A phenylalanine sat midway along one helix of the target, an HTH arsR-type domain-containing protein, its aromatic ring set among serines and basic side chains. The starting binder was a 73-residue miniprotein with a tyrosine-rich loop at its N-terminus. All structures here were computed, and every effect on binding was predicted from them rather than measured.

Target sequence: MQQPTAIPASSGPLQNQQATLLLKALADPHRQRILLCLASGERCVCELTGALNLAQSKLSFHLRVLKESGLLADRQSGRWIYYRLQPDAIEALQHWLGELREQCGTAAKPCQD

Starting binder: QNYYNYYYNGFEGFGSDEEILKELEQLMKDDDSDEQKIEQLEYMYEELKKYEKKFPNALKRIKKLLKELKKRQ

Predicted starting complex, target first:
Amino acid sequence: MQQPTAIPASSGPLQNQQATLLLKALADPHRQRILLCLASGERCVCELTGALNLAQSKLSFHLRVLKESGLLADRQSGRWIYYRLQPDAIEALQHWLGELREQCGTAAKPCQD
Amino acid sequence: QNYYNYYYNGFEGFGSDEEILKELEQLMKDDDSDEQKIEQLEYMYEELKKYEKKFPNALKRIKKLLKELKKRQ
């Protein structure tokens, strides 16, 4: 079932609401550790449990938050569920942050007397 | 053991009220902020409430923990 908060597949401009969802998903140390584990490729839930030393309900919660944000996708293969990072979500966030950076050096107009 | 349901659905695979109570003990010991603990507890409450008769003690404990944590804010 498709998540209602899915990030667009293309690298088009990110809406502020979608940026808020991504930023909220990133703002947790456990979710940051999950993302780092997946940075080198997809992993099944059992590999994540072993690598992170998290209780399964806690891992399940964080995986759901990351999936609902669009940062992760899952797939079923046999009896196993695999998670992977979605590079389009990463690219969209990079672009959003890049727009903040583009004009931050612009000098203000002098105030009128 | 049904690995598909266990890994895909989360709490349905844990099987017992007592196992959830043990996870709640660990959650309270974790080095998370009270706000992070509240978010996880609220998620757990909503998921377990779908099966209220299977998790009566876990649901009661979650409500107590939420009240405790929210009082400190």

Each trial made swaps in the best binder so far, called the incumbent.

## Trial 1: positions 4, 8, 30 and 40

The swaps were tyrosine 4 to arginine, tyrosine 8 to histidine, aspartate 30 to asparagine and glutamine 40 to aspartate. The starting binder could not be placed reliably on the target, so the old residues had no assignable partners. Predicted affinity decreased. The variant's placement was also uncertain, leaving no contacts to explain why.

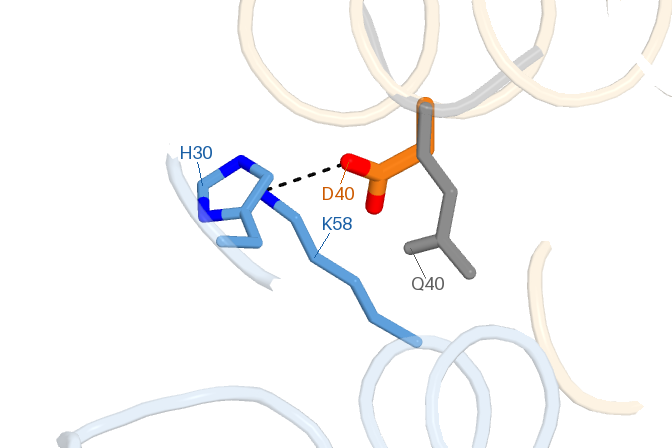
Glutamine 40 to aspartate near target His30 and Lys58, overlaid with the old side chain in gray, the new in orange and target residues in blue. Each close-up shows one of several predicted models, with close polar atoms joined by dashes; the text follows the consensus of the predictions, so the two can differ.

## Trial 2: positions 3, 32, 39 and 43

The same unplaced binder received tyrosine 3 to glutamate, aspartate 32 to glutamine, glutamate 39 to alanine and tyrosine 43 to glutamine. The set decreased predicted affinity and was dropped, again without a dependable complex to interpret.

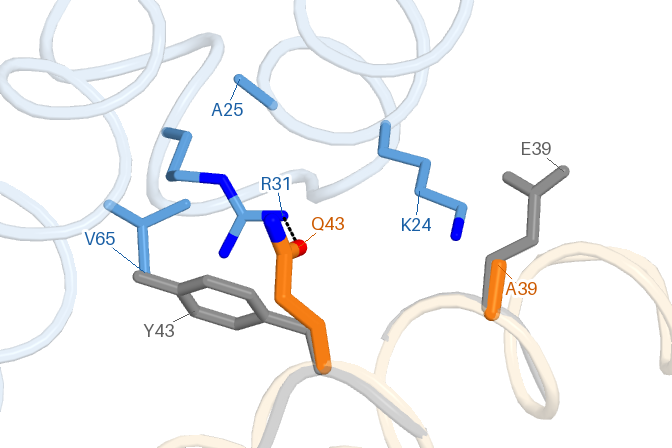
Tyrosine 43 to glutamine and glutamate 39 to alanine, overlaid beside target Lys24, Ala25, Arg31 and Val65.

## Trial 3: positions 4, 6, 23 and 30

Next came tyrosine 4 to leucine, tyrosine 6 to threonine, glutamate 23 to asparagine and aspartate 30 to tryptophan, all at positions without known partners. Predicted affinity decreased, and the starting binder remained the incumbent. No credible binding mode emerged to suggest a cause.

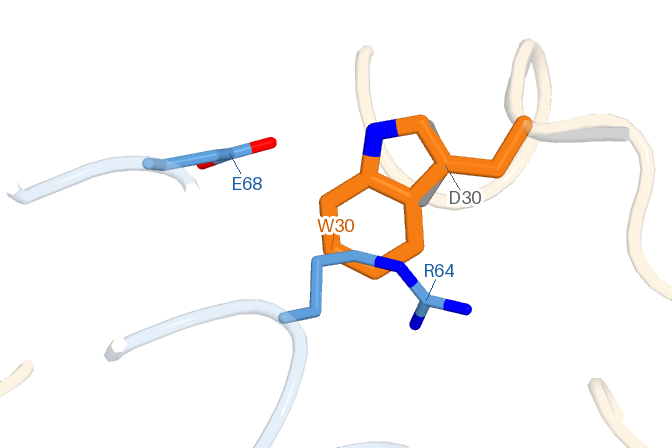
Aspartate 30 to tryptophan, overlaid beside target Arg64 and Glu68.

## Trial 4: positions 7 and 40

This trial changed tyrosine 7 to proline in the N-terminal loop and glutamine 40 to leucine in the second helix. Neither old residue had established contacts. Predicted affinity increased, and the variant became the incumbent.

The binder now had a defined seat. Its Leu40 lay against target Lys58 and Phe61, whose hydrocarbon stem and ring suit a nonpolar neighbor. Pro7 only grazed target Arg79 but may have stiffened the loop. Either swap could have been responsible.

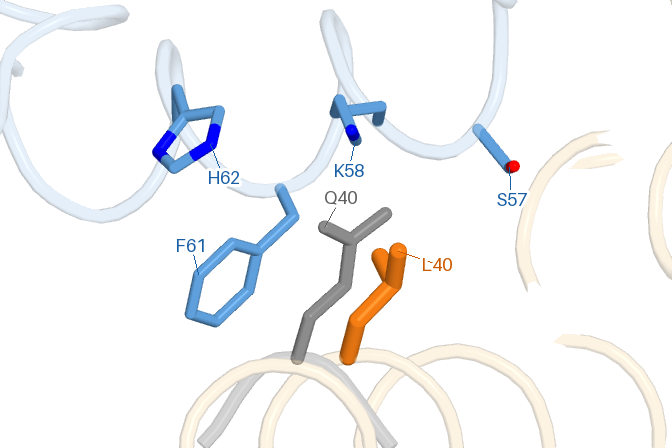
Glutamine 40 to leucine, with target Ser57, Lys58, Phe61 and His62.

## Trial 5: positions 8, 14, 32 and 43

The swaps were tyrosine 8 to asparagine, phenylalanine 14 to aspartate, aspartate 32 to asparagine and tyrosine 43 to phenylalanine. Both tyrosines had hydrogen-bonded to target Ser60, with Tyr8 also covering target Val45 and Tyr43 meeting target Phe61 and Arg64. Phe14 had rested on target Gln56, and Asp32 had formed a salt bridge with target Lys58.

Predicted affinity decreased sharply, so the incumbent stayed. The variant had no reliable placement, plausibly because two rings and a charge were removed together.

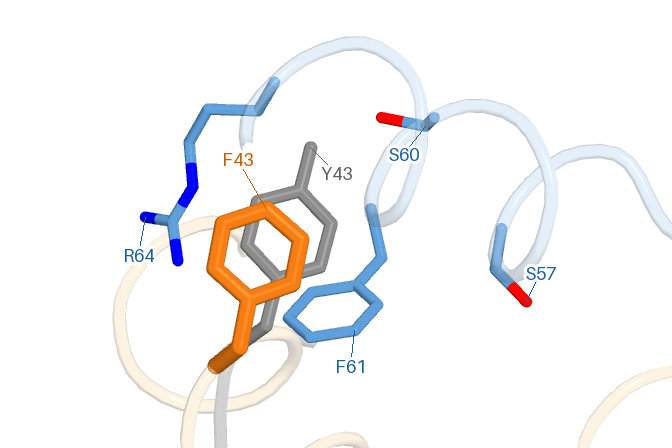
Tyrosine 43 to phenylalanine, overlaid beside target Ser57, Ser60, Phe61 and Arg64.

## Trial 6: positions 4, 5, 11 and 32

Four loop residues changed: tyrosine 4 to methionine, asparagine 5 to aspartate, phenylalanine 11 to tyrosine and aspartate 32 to phenylalanine. On the target, the first had brushed Cys46 and Trp80, the second had brushed Trp80, the third had covered Ser57 and the fourth had paired with Lys58.

A large decrease in predicted affinity ruled the set out, and its contacts could not be assigned. Phenylalanine cannot form a salt bridge, which may have contributed.

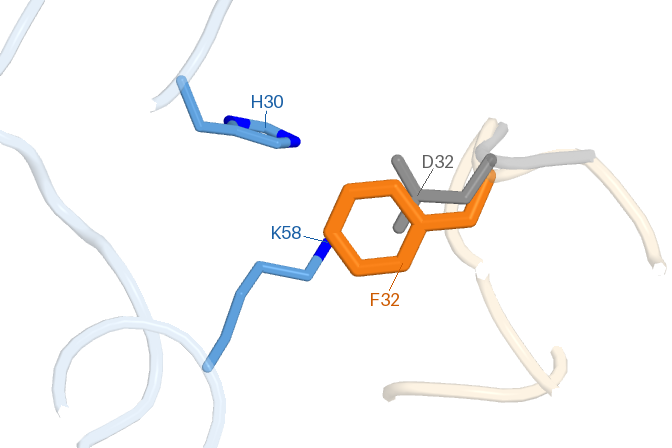
Aspartate 32 to phenylalanine, overlaid beside target His30 and Lys58.

## Trial 7: positions 4, 23, 30 and 32

This trial combined tyrosine 4 to phenylalanine, glutamate 23 to asparagine, aspartate 30 to glutamate and aspartate 32 to threonine. Tyr4 had made only glancing contacts. Glu23, in the binder's first helix, had touched target Ala55 and hydrogen-bonded to the side chain and backbone of target Ser57. Both aspartates had paired with target Lys58.

Predicted affinity decreased steeply, and the incumbent held. The docking became uncertain, perhaps because asparagine lacked glutamate's reach and threonine lacked aspartate's charge.

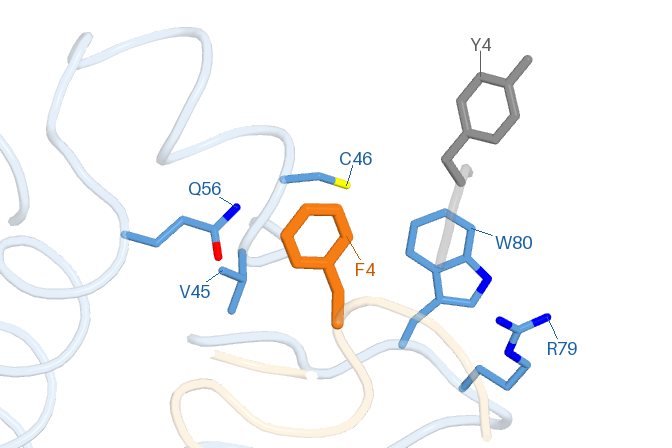
Tyrosine 4 to phenylalanine, overlaid beside target Val45, Cys46, Gln56, Arg79 and Trp80.

## Trial 8: positions 6, 14, 36 and 43

The swaps were tyrosine 6 to phenylalanine, phenylalanine 14 to histidine, glutamine 36 to lysine and tyrosine 43 to valine. Tyr6 had leaned on target Cys46 and Phe14 on target Gln56. Gln36 had skimmed target Asp28, while Tyr43 had spanned target Ser60, Phe61 and Arg64.

The set was discarded after a large decrease in predicted affinity. No trustworthy contacts remained. Valine, short and poorly suited to helices, probably could not replace the ring, though that swap was not tested alone.

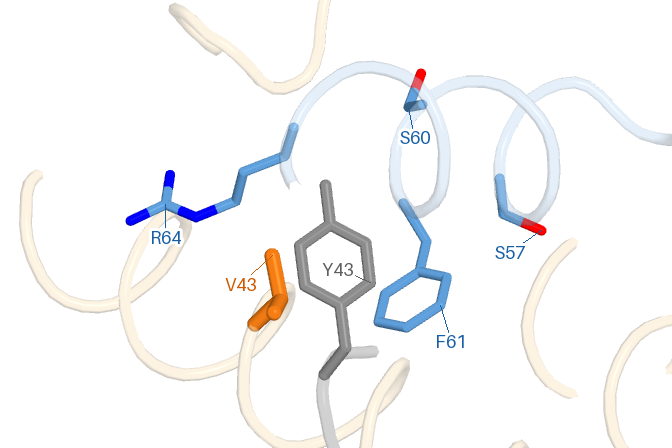
Tyrosine 43 to valine, with target Ser57, Ser60, Phe61 and Arg64.

## Trial 9: positions 6 and 14

Tyrosine 6 to arginine and phenylalanine 14 to leucine replaced the rings resting on target Cys46 and Gln56, respectively. Predicted affinity was essentially unchanged, and the incumbent stayed. Arg6 lightly touched target Arg79 and Trp80, while Leu14 kept the contact with target Gln56. Neither ring seemed essential in this arrangement.

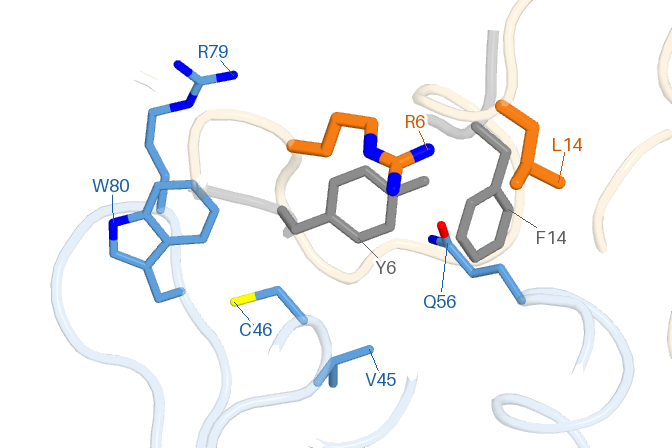
Tyrosine 6 to arginine and phenylalanine 14 to leucine, with target Cys46, Gln56, Arg79 and Trp80.

## Trial 10: positions 14, 23, 32 and 40

Next came phenylalanine 14 to glycine, glutamate 23 to serine, aspartate 32 to leucine and leucine 40 to lysine. Their target partners had been, in order, Gln56; Ala55 and Ser57; Lys58; and Lys58 and Phe61.

Predicted affinity decreased greatly, and nothing was kept. The variant found no settled position. With two acids removed and a lysine added, repulsion from target Lys58 was one plausible cause.

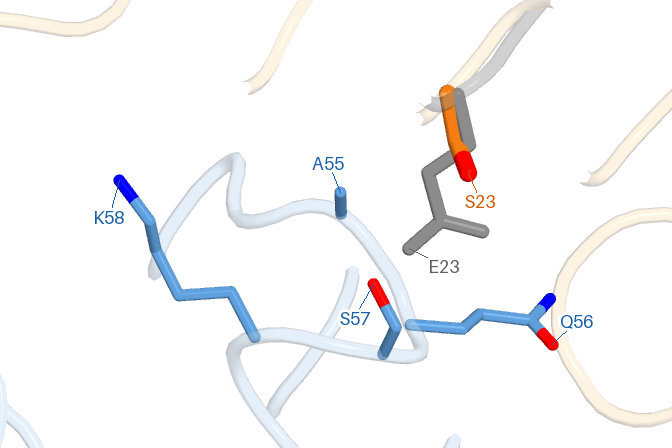
Glutamate 23 to serine, overlaid beside target Ala55, Gln56, Ser57 and Lys58.

## Trial 11: position 10

The swap was glycine 10 to proline, at a loop position without consistent target contact. Predicted affinity increased sharply, making this the incumbent.

Pro10 nestled against target Gln56 and Ser60, and the binder shifted. Its Tyr3 now met target Arg79, and its Tyr6 touched and hydrogen-bonded to target Asp74. The gain belonged to this one swap, probably because proline both added packing surface and restrained a flexible backbone.

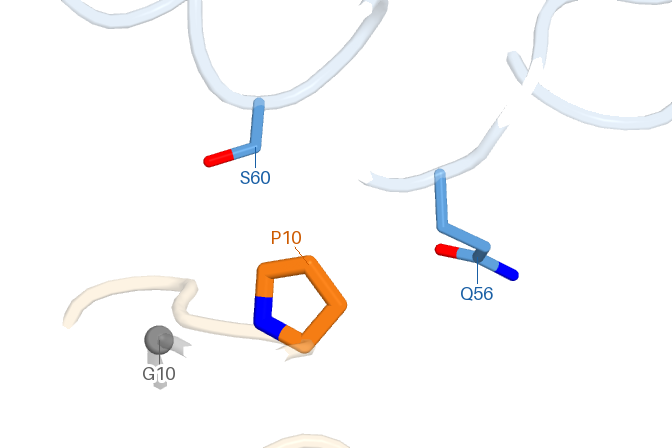
Glycine 10 to proline, overlaid beside target Gln56 and Ser60.

## Trial 12: positions 36, 40, 49 and 57

The binder's helices received glutamine 36 to methionine, leucine 40 to glutamine, lysine 49 to glutamine and asparagine 57 to lysine. Gln36 had hydrogen-bonded to target Asp28, and Leu40 had lain against target Lys58 and Phe61. The other two had no regular partners.

An increase in predicted affinity carried all four forward. Met36 reached target Asp28 and Phe61, and Gln40 kept the leucine's partners, so leucine was not required here. Gln49 and Lys57 stayed off the interface. Methionine against an aromatic ring may have helped, even though binder Asp32 now sat near the like-charged target Asp28.

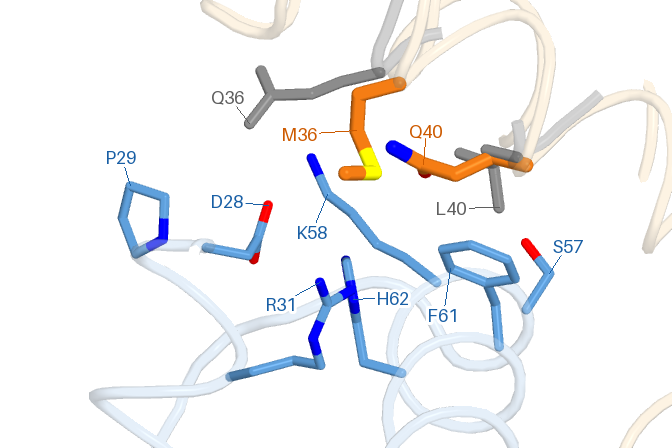
Leucine 40 to glutamine and glutamine 36 to methionine, with target residues including Asp28, Lys58 and Phe61.

## Trial 13: positions 6, 7, 43 and 61

The binder swaps were tyrosine 6 to phenylalanine, proline 7 to alanine, tyrosine 43 to phenylalanine and arginine 61 to glutamate. Tyr6 had lain across target Asp74, Arg75, Gln76 and Ile81, and Pro7 had grazed target Lys67, Asp74 and Ile81. Tyr43 had hydrogen-bonded to target Ser60, while binder Arg61 had no lasting contact.

Predicted affinity held about level, leaving the incumbent in place. Phe6 moved to target Val45, Gln56 and Leu59, Ala7 met target Tyr83, and both backbones bonded to target Ser60. Binder Tyr8 left its old partners for target Asp74, possibly compensating. Phe43 still covered target Ser60, Phe61 and Arg64, suggesting that the ring mattered more than the hydroxyl.

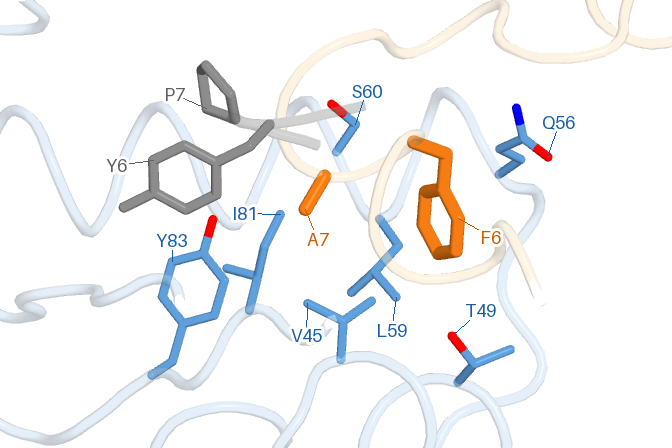
Tyrosine 6 to phenylalanine and proline 7 to alanine, overlaid beside target Val45, Gln56, Leu59, Ser60 and Tyr83.

## Trial 14: positions 4, 6, 23 and 30

This trial combined tyrosine 4 to methionine, tyrosine 6 to lysine, glutamate 23 to aspartate and aspartate 30 to lysine. Tyr4 had brushed target Arg79 and Ile81, and Tyr6 had covered the strands around target Asp74. Glu23 had held target Ala55 and Ser57, and Asp30 had paired with target Lys58.

Predicted affinity decreased heavily, and the set was dropped. Its placement was unreliable. Reversing a charge beside target Lys58 and shortening binder Glu23 were both plausible causes.

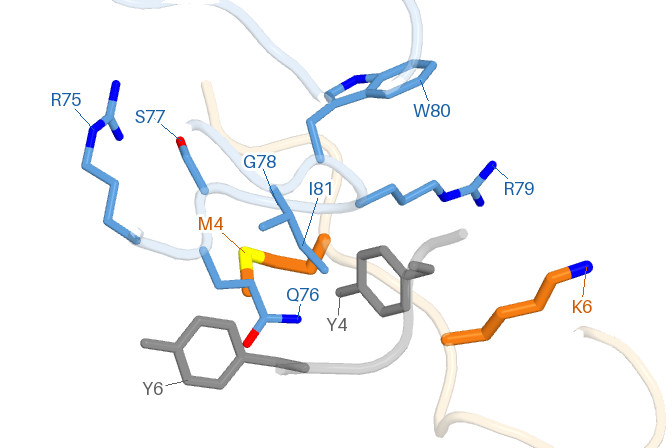
Tyrosine 6 to lysine and tyrosine 4 to methionine, overlaid beside target Arg75 through Ile81.

## Trial 15: positions 16, 19, 20 and 48

The swaps were serine 16 to glycine in a loop, glutamate 19 to serine and isoleucine 20 to leucine in the first helix, and leucine 48 to alanine in the second. None had consistently touched the target.

Predicted affinity increased, and the variant became the incumbent. The new residues also stayed off the interface, although binder Asn2 gained a contact with target Cys46. The contacts did little to explain the gain, which may have arisen within the binder's fold.

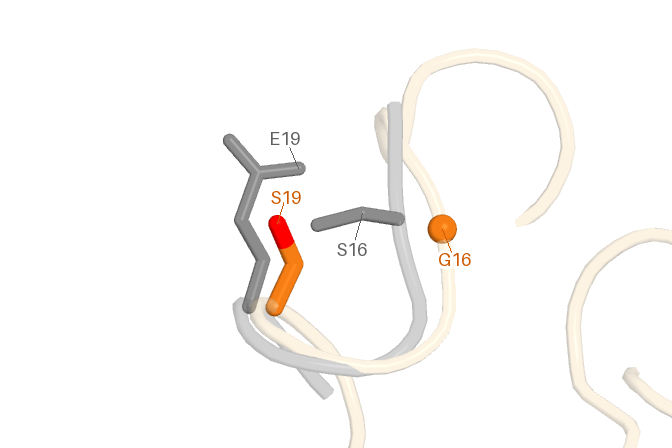
Serine 16 to glycine and glutamate 19 to serine, with no target residue near enough to draw.

## Trial 16: positions 4, 6, 32 and 40

Next came tyrosine 4 to isoleucine, tyrosine 6 to asparagine, aspartate 32 to tyrosine and glutamine 40 to tryptophan. Tyr4 had rested on target Val45 and Tyr6 on the target's strands. Asp32 had bonded to target His30 and Lys58, and Gln40 had lain against target Lys58 and Phe61.

The result was a large decrease in predicted affinity, and the incumbent stood. No dependable complex formed in the model. The missing acid, or crowding by tryptophan, may have been responsible.

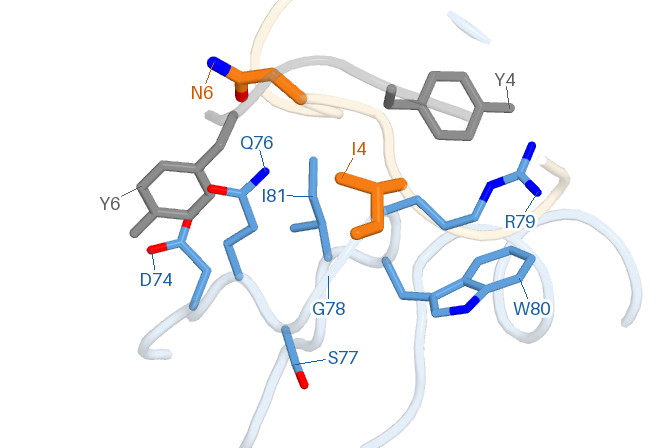
Tyrosine 6 to asparagine and tyrosine 4 to isoleucine, overlaid beside target Asp74 and Gln76 through Ile81.

## The resulting design

The trial 15 design was the best overall, with a large increase in predicted affinity over the start and a confidently modelled interface. It carried Pro7, Pro10, Gly16, Ser19, Leu20, Met36, Ala48, Gln49 and Lys57, while position 40 had returned to glutamine.

Final binder: QNYYNYPYNPFEGFGGDESLLKELEQLMKDDDSDEMKIEQLEYMYEEAQKYEKKFPKALKRIKKLLKELKKRQ

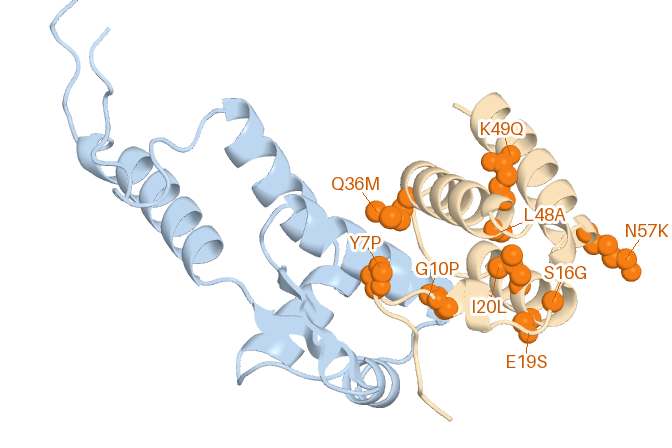
The whole final complex, with the target in pale blue, the binder in pale orange and side chains that differ from the start as orange spheres.

## What this target wanted

The predictions favored a binder helix covering target Phe61 through Met36, Glu39, a medium-sized neutral residue at 40 (leucine or glutamine) and an aromatic ring at 43. Acids surrounded this patch: binder Asp30 and Asp32 paired with target Lys58, binder Glu46 and Glu47 with target Arg64, and binder Glu23 hydrogen-bonded to target Gln56 and Ser57.

In the binder's loop, proline at 10 had the clearest support. Tyr3, Tyr4, Tyr6, Tyr8, Phe11 and Phe14 supplied further packing, with some tolerance at 6 and 14.

The predictions disfavored sets that altered the binder's acids at 23, 30 or 32, put a charge or tryptophan at 40, or removed the ring at 43. Those swaps always came with others, so their individual costs remained uncertain.